Nanobody variants against ribosomal protein bS20

Target, small ribosomal subunit protein bS20 from Bacillota: MAKSKTPAKRARRAEANRLRNKAYKSKLKTAIKNYENAIIAEDLDTASNKLLQVTSLLDRSITKGILHKNNVARKKSALSKKLNSISQ

Starting nanobody, numbered sequentially along the chain: EVQLLESGGGEVQPGGSLRLSCAASGFTVGDNDMHWYRQAPGKQREWVSTIFSNGFILYASSVKGRFTISRDNAKNTLYLQMSSLRAEDTAVYYCAKTRPYDDSGEPAYYWGQGTLVTVKP

A model of the two together, with the target as the first chain:
Amino acid sequence: MAKSKTPAKRARRAEANRLRNKAYKSKLKTAIKNYENAIIAEDLDTASNKLLQVTSLLDRSITKGILHKNNVARKKSALSKKLNSISQ
Amino acid sequence: EVQLLESGGGEVQPGGSLRLSCAASGFTVGDNDMHWYRQAPGKQREWVSTIFSNGFILYASSVKGRFTISRDNAKNTLYLQMSSLRAEDTAVYYCAKTRPYDDSGEPAYYWGQGTLVTVKP
């Protein structure tokens, strides 16, 4: 009598996805921190560069299924406003 | 399939103006962050400007006040209006869109083929 392995296969896939998502969220958190440090330093060129890196990671998080597009849009708006506040 | 086609490059005298266009297909320009990059001979590709989907605009300090990024969502086209051009602006200019997944280790963007801008010395 052959035993189905479908539940075990799903569990392994789910665990792999959780680990990948955790690593990606950590990478995103670090990128945001680097951007915010550039904002604190009022280094407009560095902050612009870091914002590009953060927004790229945020956009990719949508296709990876890690963040929803509406959450990403709100985060991008908040981050860009920080840069605008020091570029006056 | 994402396609980006730059045009509008050419030769111009210092102080002159050019308008670059990037015709996009396979996605909606207004729903995406869109970028201009450039690559001068023998140099690395350099970021020029970004328009975010929410309309926020950034420029590299080297072009701020001289270049204007814009988009026309009805034509699905990104633009770069360049004025007060200098010899150091000579480069191939690339339109770019954020890539949703990198299957071969490539970085975050789809790229166009580029359009050459030559500012005479």

All structures and binding outcomes here are computed predictions rather than measurements.

The first candidate changes Phe56 to Arg in the binder's CDR2, where the ring lies against target Ser80 and Asn84. Predicted affinity decreases sharply, and the starting design remains the incumbent. The variant has no reliable placement on the target, so its contacts are unknown. A flexible, charged side chain may be a poor substitute for a flat ring on this helical surface.

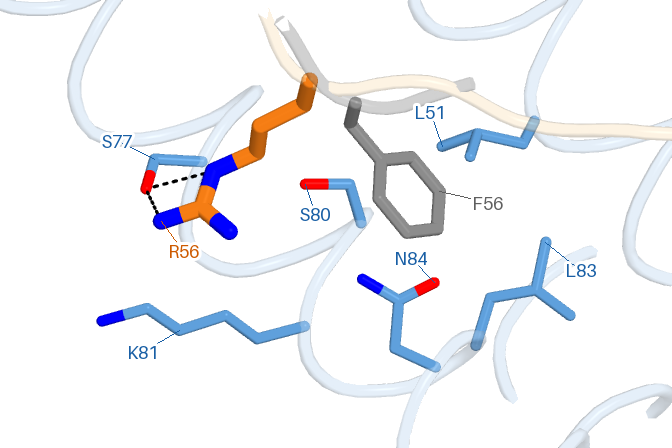
Binder Phe56 to Arg near target Ser80, Leu83 and Asn84, with the old side chain gray, the new one orange and target residues blue. In every panel, a dashed line is a polar contact in that particular model; the text goes by what most predictions agree on, which may be fewer bonds.

Next comes His35 to Met, at a CDR1 position that only grazes target Leu52. This candidate is predicted to bind much more weakly and is dropped. Its binding mode is uncertain, and so slight an original contact does not explain the loss.

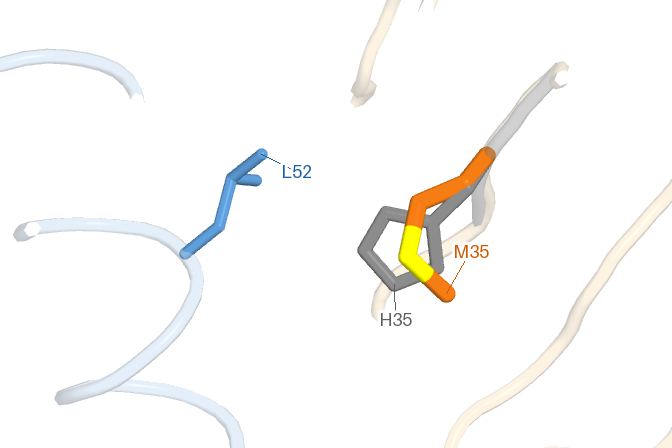
His35 to Met beside target Leu52, with the variant laid onto the earlier design's pose.

Phe56 to Tyr is paired with Thr98 to Tyr in CDR3. In the incumbent, Phe56 covers target Ser80 and Asn84, while Thr98 meets target Asp59. The pair is predicted to be strongly deleterious and is not kept. No convincing complex forms in the prediction. Both changes add bulk, so crowding is possible at either site.

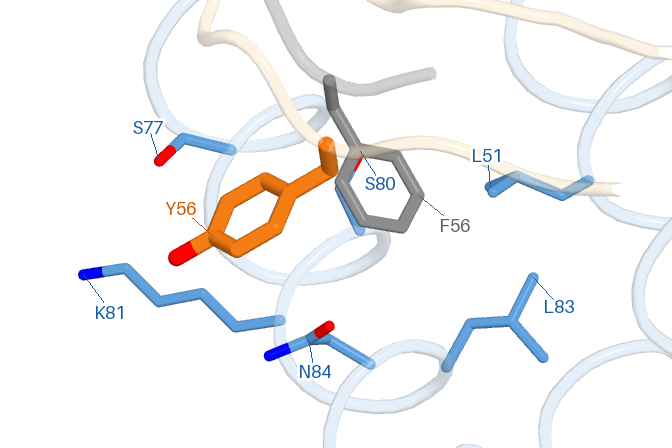
Phe56 to Tyr, with target Ser80, Leu83 and Asn84 among the residues drawn.

Asp33 to Pro alters a CDR1 residue that forms a salt bridge with target Lys76 while sitting near the like-charged target Asp59. The change is predicted to diminish binding greatly, so Asp33 stays. With no dependable structure, the cause can only be inferred: proline gives up the salt bridge and may also distort the loop.

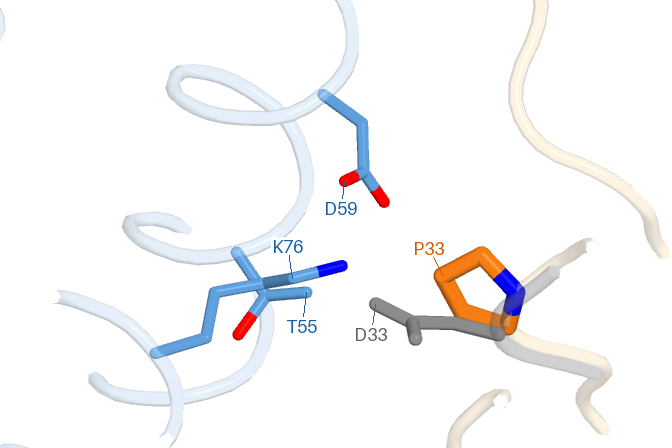
Asp33 to Pro near target Thr55, Asp59 and Lys76.

His35 to Trp puts a larger ring where the binder brushes target Leu52. Predicted affinity falls steeply, and the incumbent stands. Again the variant cannot be placed with confidence. Since methionine and tryptophan both fare badly, histidine may support the shape of the nanobody's own binding face.

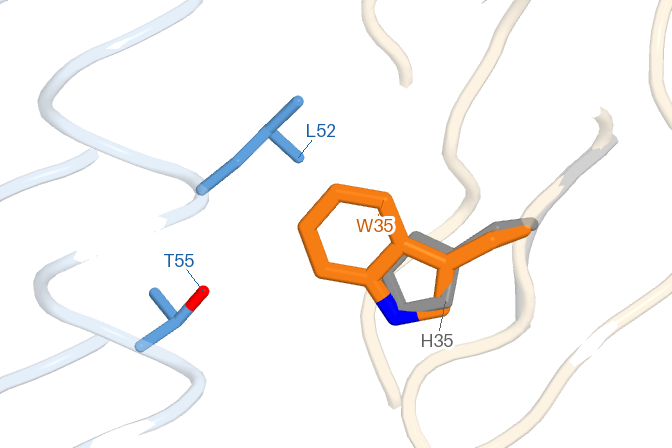
His35 to Trp laid onto the earlier design's pose, near target Leu52 and Thr55.

Another candidate combines His35 to Asn with Thr98 to His, replacing residues that skim target Leu52 and rest against target Asp59, respectively. It is predicted to bind more weakly and is set aside. Its orientation is unresolved. The result fits a preference for His35, although the two effects cannot be separated.

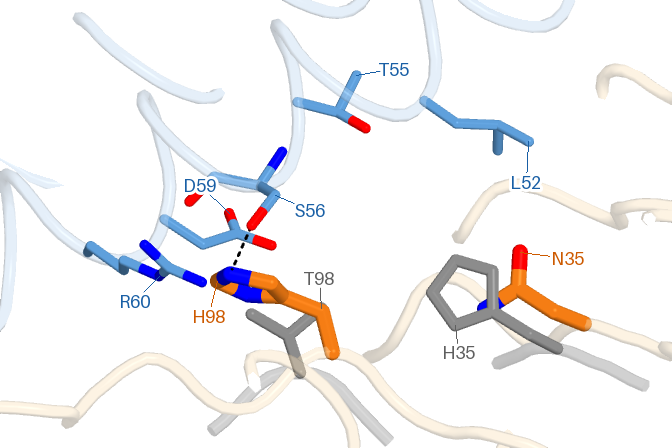
Thr98 to His and His35 to Asn, with target Leu52, Ser56 and Asp59.

Phe52 to Gln replaces a CDR2 ring that sits against target Leu51 and Thr55. The change is predicted to be neutral, and the incumbent keeps Phe52. Glutamine instead lies along target Lys76 and hydrogen-bonds to target Ser80, which plausibly offsets the lost nonpolar contact.

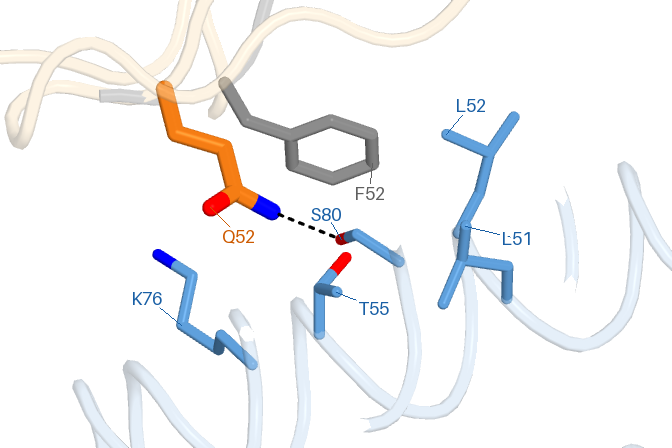
Phe52 to Gln among target Leu51, Leu52, Thr55, Lys76 and Ser80.

In CDR3, Thr98 to Asn comes with Asp102 to Ser. Thr98 contacts target Asp59, and Asp102 just reaches target Arg60. Predicted affinity increases, making this candidate the incumbent. Ser102 forms a backbone hydrogen bond with target Arg60, Asn98 lightly touches target Ser56, and binder Phe52 gains contact with target Leu52. The loop may be seated better, though neither change can be credited alone.

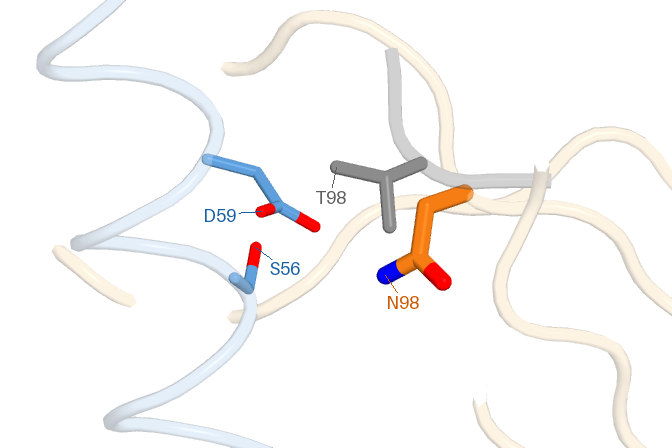
Thr98 to Asn beside target Ser56 and Asp59.

On that background, Phe52 to His is combined with Asp103 to Tyr. Phe52 nestles among target Leu51, Leu52 and Thr55, and Asp103 in CDR3 has a backbone hydrogen bond with target Lys27. The candidate is predicted to bind far more weakly and is discarded. No trustworthy pose emerges. A polar ring may fit poorly by the leucines, or the loop may miss its negative charge; the tolerance of Gln52 argues against blaming polarity alone.

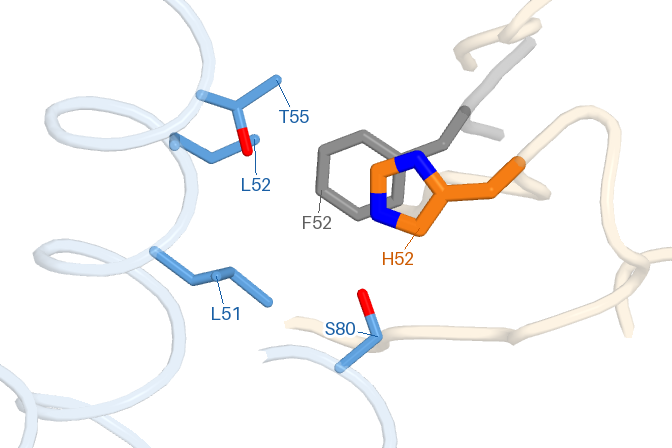
Phe52 to His near target Leu51, Leu52, Thr55 and Ser80.

Phe52 to Met and Leu58 to Met both fall in CDR2. The ring touches target Leu51, Leu52 and Thr55, and the leucine touches target Ser48 and Leu83. Together the changes are predicted to boost binding, and both are carried forward. Met52 lies against target Lys76, while Met58 keeps the leucine's partners and adds target Leu51 and Leu52. Elsewhere, binder Phe56 reaches target Leu83, Asn98 hydrogen-bonds to target Asp59, and Pro100 settles against target Thr63. Flexible nonpolar side chains probably conform well to this leucine-rich surface.

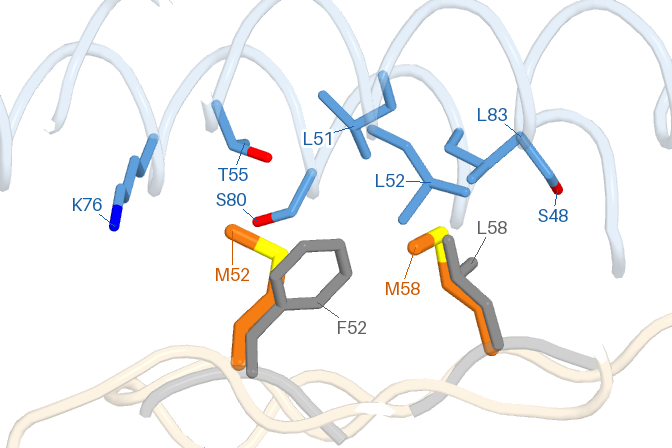
Leu58 to Met and Phe52 to Met, with target Ser48, Leu51, Leu52, Lys76 and Leu83.

The following candidate carries Asn98 to Ser and Asp103 to Tyr. Asn98 hydrogen-bonds to target Asp59, while Asp103 now only grazes target Lys27 and Arg60. The pair is predicted to be deleterious and is not retained. Ser98 makes only glancing contact with Asp59, and Tyr103 finds no consistent partner. Serine may be too short to keep the hydrogen bond, and removing an acid near basic target residues may also cost.

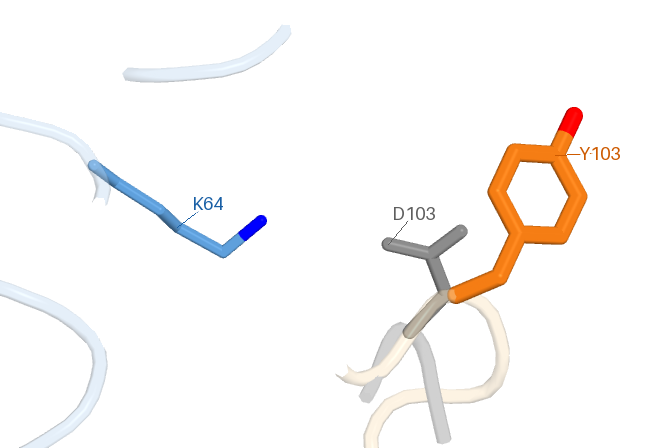
Asp103 to Tyr, shown with target Lys64.

Asp33 to Arg and Met52 to Asn both involve neighbors of target Lys76. Asp33 forms a salt bridge with it, close to target Asp59, and Met52 leans on it. Predicted affinity drops greatly, leaving the incumbent in place. The binding geometry is too uncertain to read. Arginine could in principle pair with Asp59, but repulsion from Lys76 or the loss of methionine's packing may outweigh that.

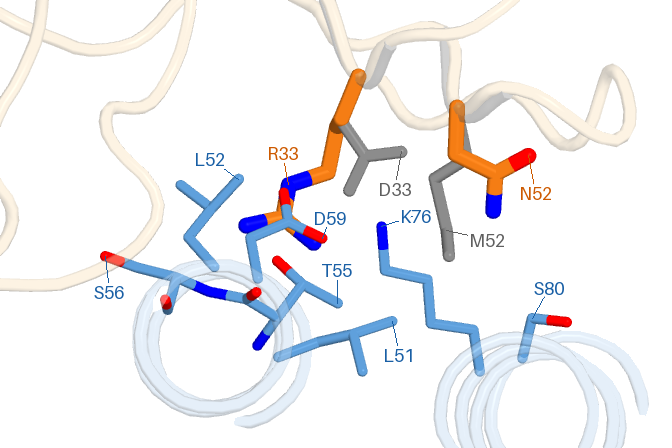
Asp33 to Arg and Met52 to Asn laid onto the earlier design's pose, near target Asp59, Lys76 and Ser80.

Pro107 to Thr changes a CDR3 residue resting on target Leu52 and Gln53. Predicted affinity is essentially unchanged, and proline stays. Thr107 has no persistent target contact, and binder Ser102 loses its packing against target Arg60, suggesting that these contacts contribute little.

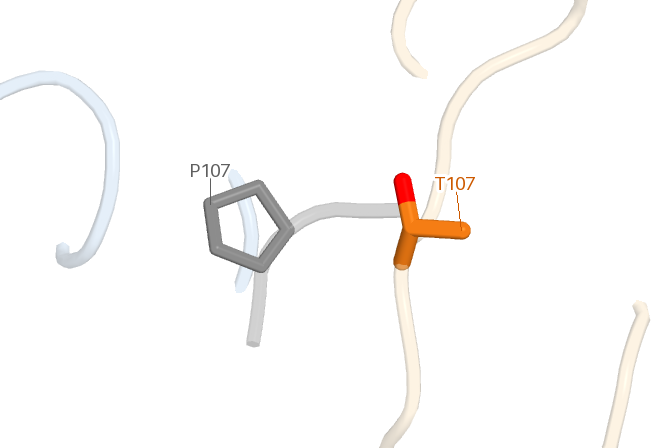
Pro107 to Thr with the old binder laid onto the new pose and no target residue close enough to draw.

Phe56 to Lys is tried with Pro100 to Val. Phe56 spans target Ser80, Leu83 and Asn84, while Pro100 meets target Thr63 through packing and a backbone hydrogen bond. The combination is predicted to diminish binding and is dropped. Val100 preserves both interactions. Lys56 touches Ser80 and hydrogen-bonds to Asn84 but gives up Leu83, and binder Met58 loses target Ser48 and Leu52. Reduced nonpolar contact across CDR2 is a likely cause, though valine may contribute.

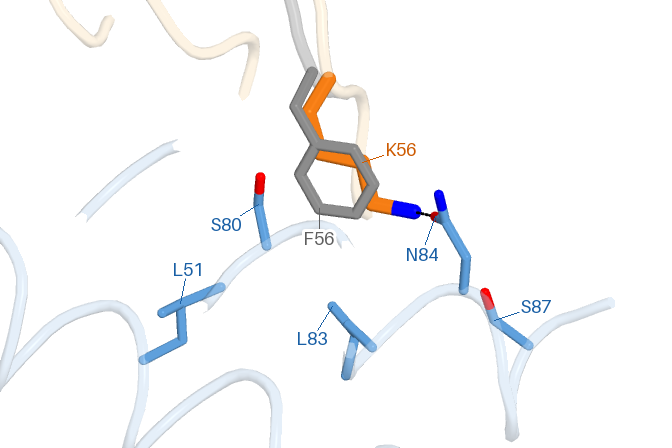
Phe56 to Lys near target Ser80, Leu83, Asn84 and Ser87.

Arg99 to Asn alters a CDR3 residue in marginal contact with target Arg60. This candidate is predicted to bind more tightly and becomes the incumbent. Asn99 still only brushes Arg60, but the surrounding loop engages more: Pro100 meets target Asp59, Glu106 forms a salt bridge with target Lys27, and Ala108 makes a backbone hydrogen bond with target Ser56. Packing is lost between Met58 and target Leu83, and between Ser102 and target Arg60. Removing a positive charge near a basic patch may let the loop settle more favorably.

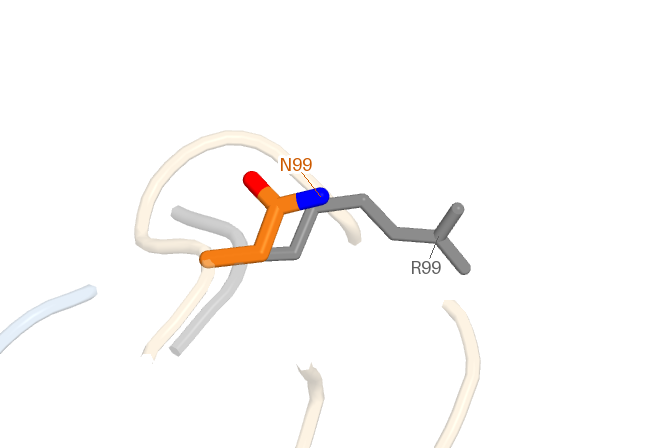
Arg99 to Asn, with no target residue near enough to be drawn.

Asn98 to His is joined by Pro100 to Thr. Asn98 hydrogen-bonds to target Asp59, and Pro100 lies against target Asp59 and Thr63, with a backbone hydrogen bond to the latter. Predicted affinity decreases, so neither change is kept. His98 retains the Asp59 bond and adds target Thr55 and Ser56, while Thr100 touches target Asp59 and Arg60 and hydrogen-bonds to Thr63. Binder Met58 regains target Leu83, and Pro107 reaches target Ser56 as Ala108 loses its bond there. These contacts do not clearly explain the decline; the loop may miss proline's rigidity or accommodate histidine poorly.

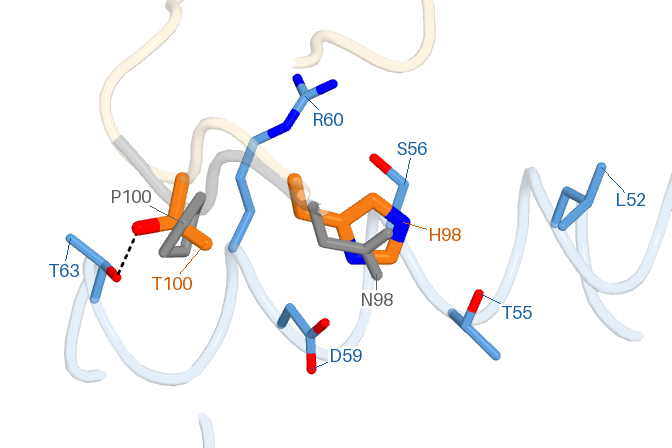
Pro100 to Thr and Asn98 to His, with target Thr55, Ser56, Asp59, Arg60 and Thr63.

Thr50 to Arg lengthens a CDR2 side chain that abuts target Leu52. The change is predicted to be highly deleterious, and the incumbent holds. Arg50 keeps that contact and hydrogen-bonds to target Thr55, and Met58 recovers target Leu83. However, binder Phe56 trades target Leu83 and Asn84 for Lys81, and Glu106 loses its salt bridge with target Lys27. A bulky, charged residue here probably shifts the wider interface.

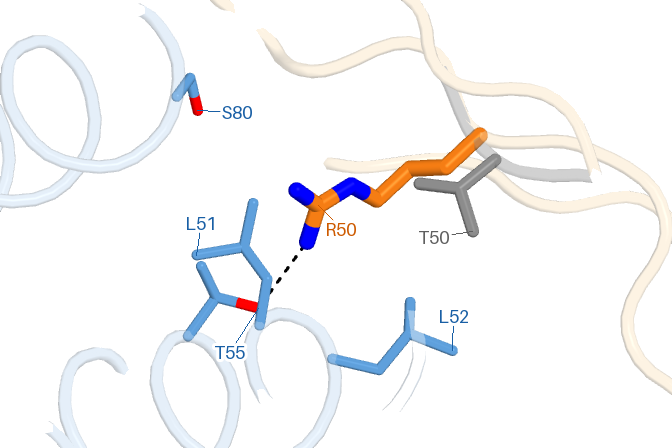
Thr50 to Arg among target Leu51, Leu52, Thr55 and Ser80.

Phe56 to Leu is paired with Tyr109 to Phe. Phe56 covers target Ser80, Leu83 and Asn84, and Tyr109 in CDR3 skims target Leu52. The candidate is predicted to bind much more weakly and is not adopted. Leu56 holds only Ser80, and Phe109 has no stable partner. Binder Met58 exchanges target Leu52 for Leu83, and Ser104 and Glu106 gain backbone hydrogen bonds with target Arg60 while the salt bridge to target Lys27 disappears. Leucine may lack the breadth of the ring, although the missing Tyr109 hydroxyl could also matter.

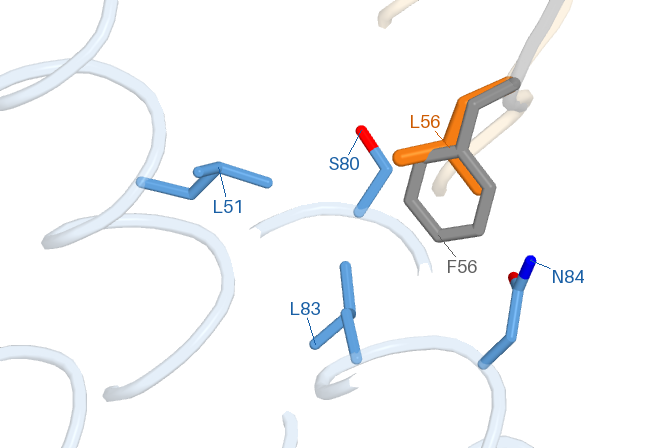
Phe56 to Leu near target Leu51, Ser80, Leu83 and Asn84.

The best design overall carries Phe52 to Met, Leu58 to Met, Thr98 to Asn, Arg99 to Asn and Asp102 to Ser. It is predicted to bind far more tightly than the start, with a confidently modelled interface.

Final sequence: EVQLLESGGGEVQPGGSLRLSCAASGFTVGDNDMHWYRQAPGKQREWVSTIMSNGFIMYASSVKGRFTISRDNAKNTLYLQMSSLRAEDTAVYYCAKNNPYSDSGEPAYYWGQGTLVTVKP

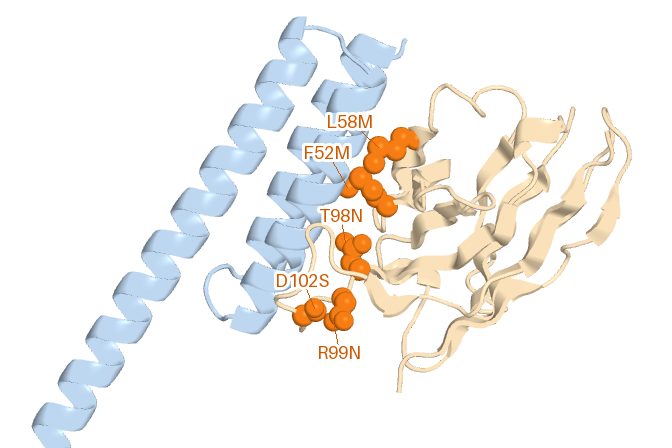
The whole final complex, with the target pale blue, the binder pale orange and side chains that differ from the start as orange spheres.

Against this target, the predictions favor nonpolar cover for the helical patch around Ser48, Leu51 and Leu52, supplied by binder Trp47, a compact Thr50 and a flexible Met58. Met58 is favored jointly with Met52, which lies along target Lys76 and Ser80. Phenylalanine is preferred at binder position 56, across target Ser80, Leu83 and Asn84: every candidate replacing it fares worse, though only arginine is tested alone.

Around that patch, the predictions favor matched polar partners. Binder Asp33 pairs with target Lys76, Asp103 with target Arg60 and Lys64, and Glu106 with target Lys27. Binder Ser61 and Asn98 hydrogen-bond to target Asp45 and Asp59, respectively. CDR3 does best with neutral Asn99 and with backbone hydrogen bonds linking Pro100, Ser102 and Ala108 to target Thr63, Arg60 and Ser56, while position 107 tolerates threonine. The predictions weigh against arginine at binder positions 50, 56 and 99, against giving up Asp33, and against replacing His35, however little it touches the target.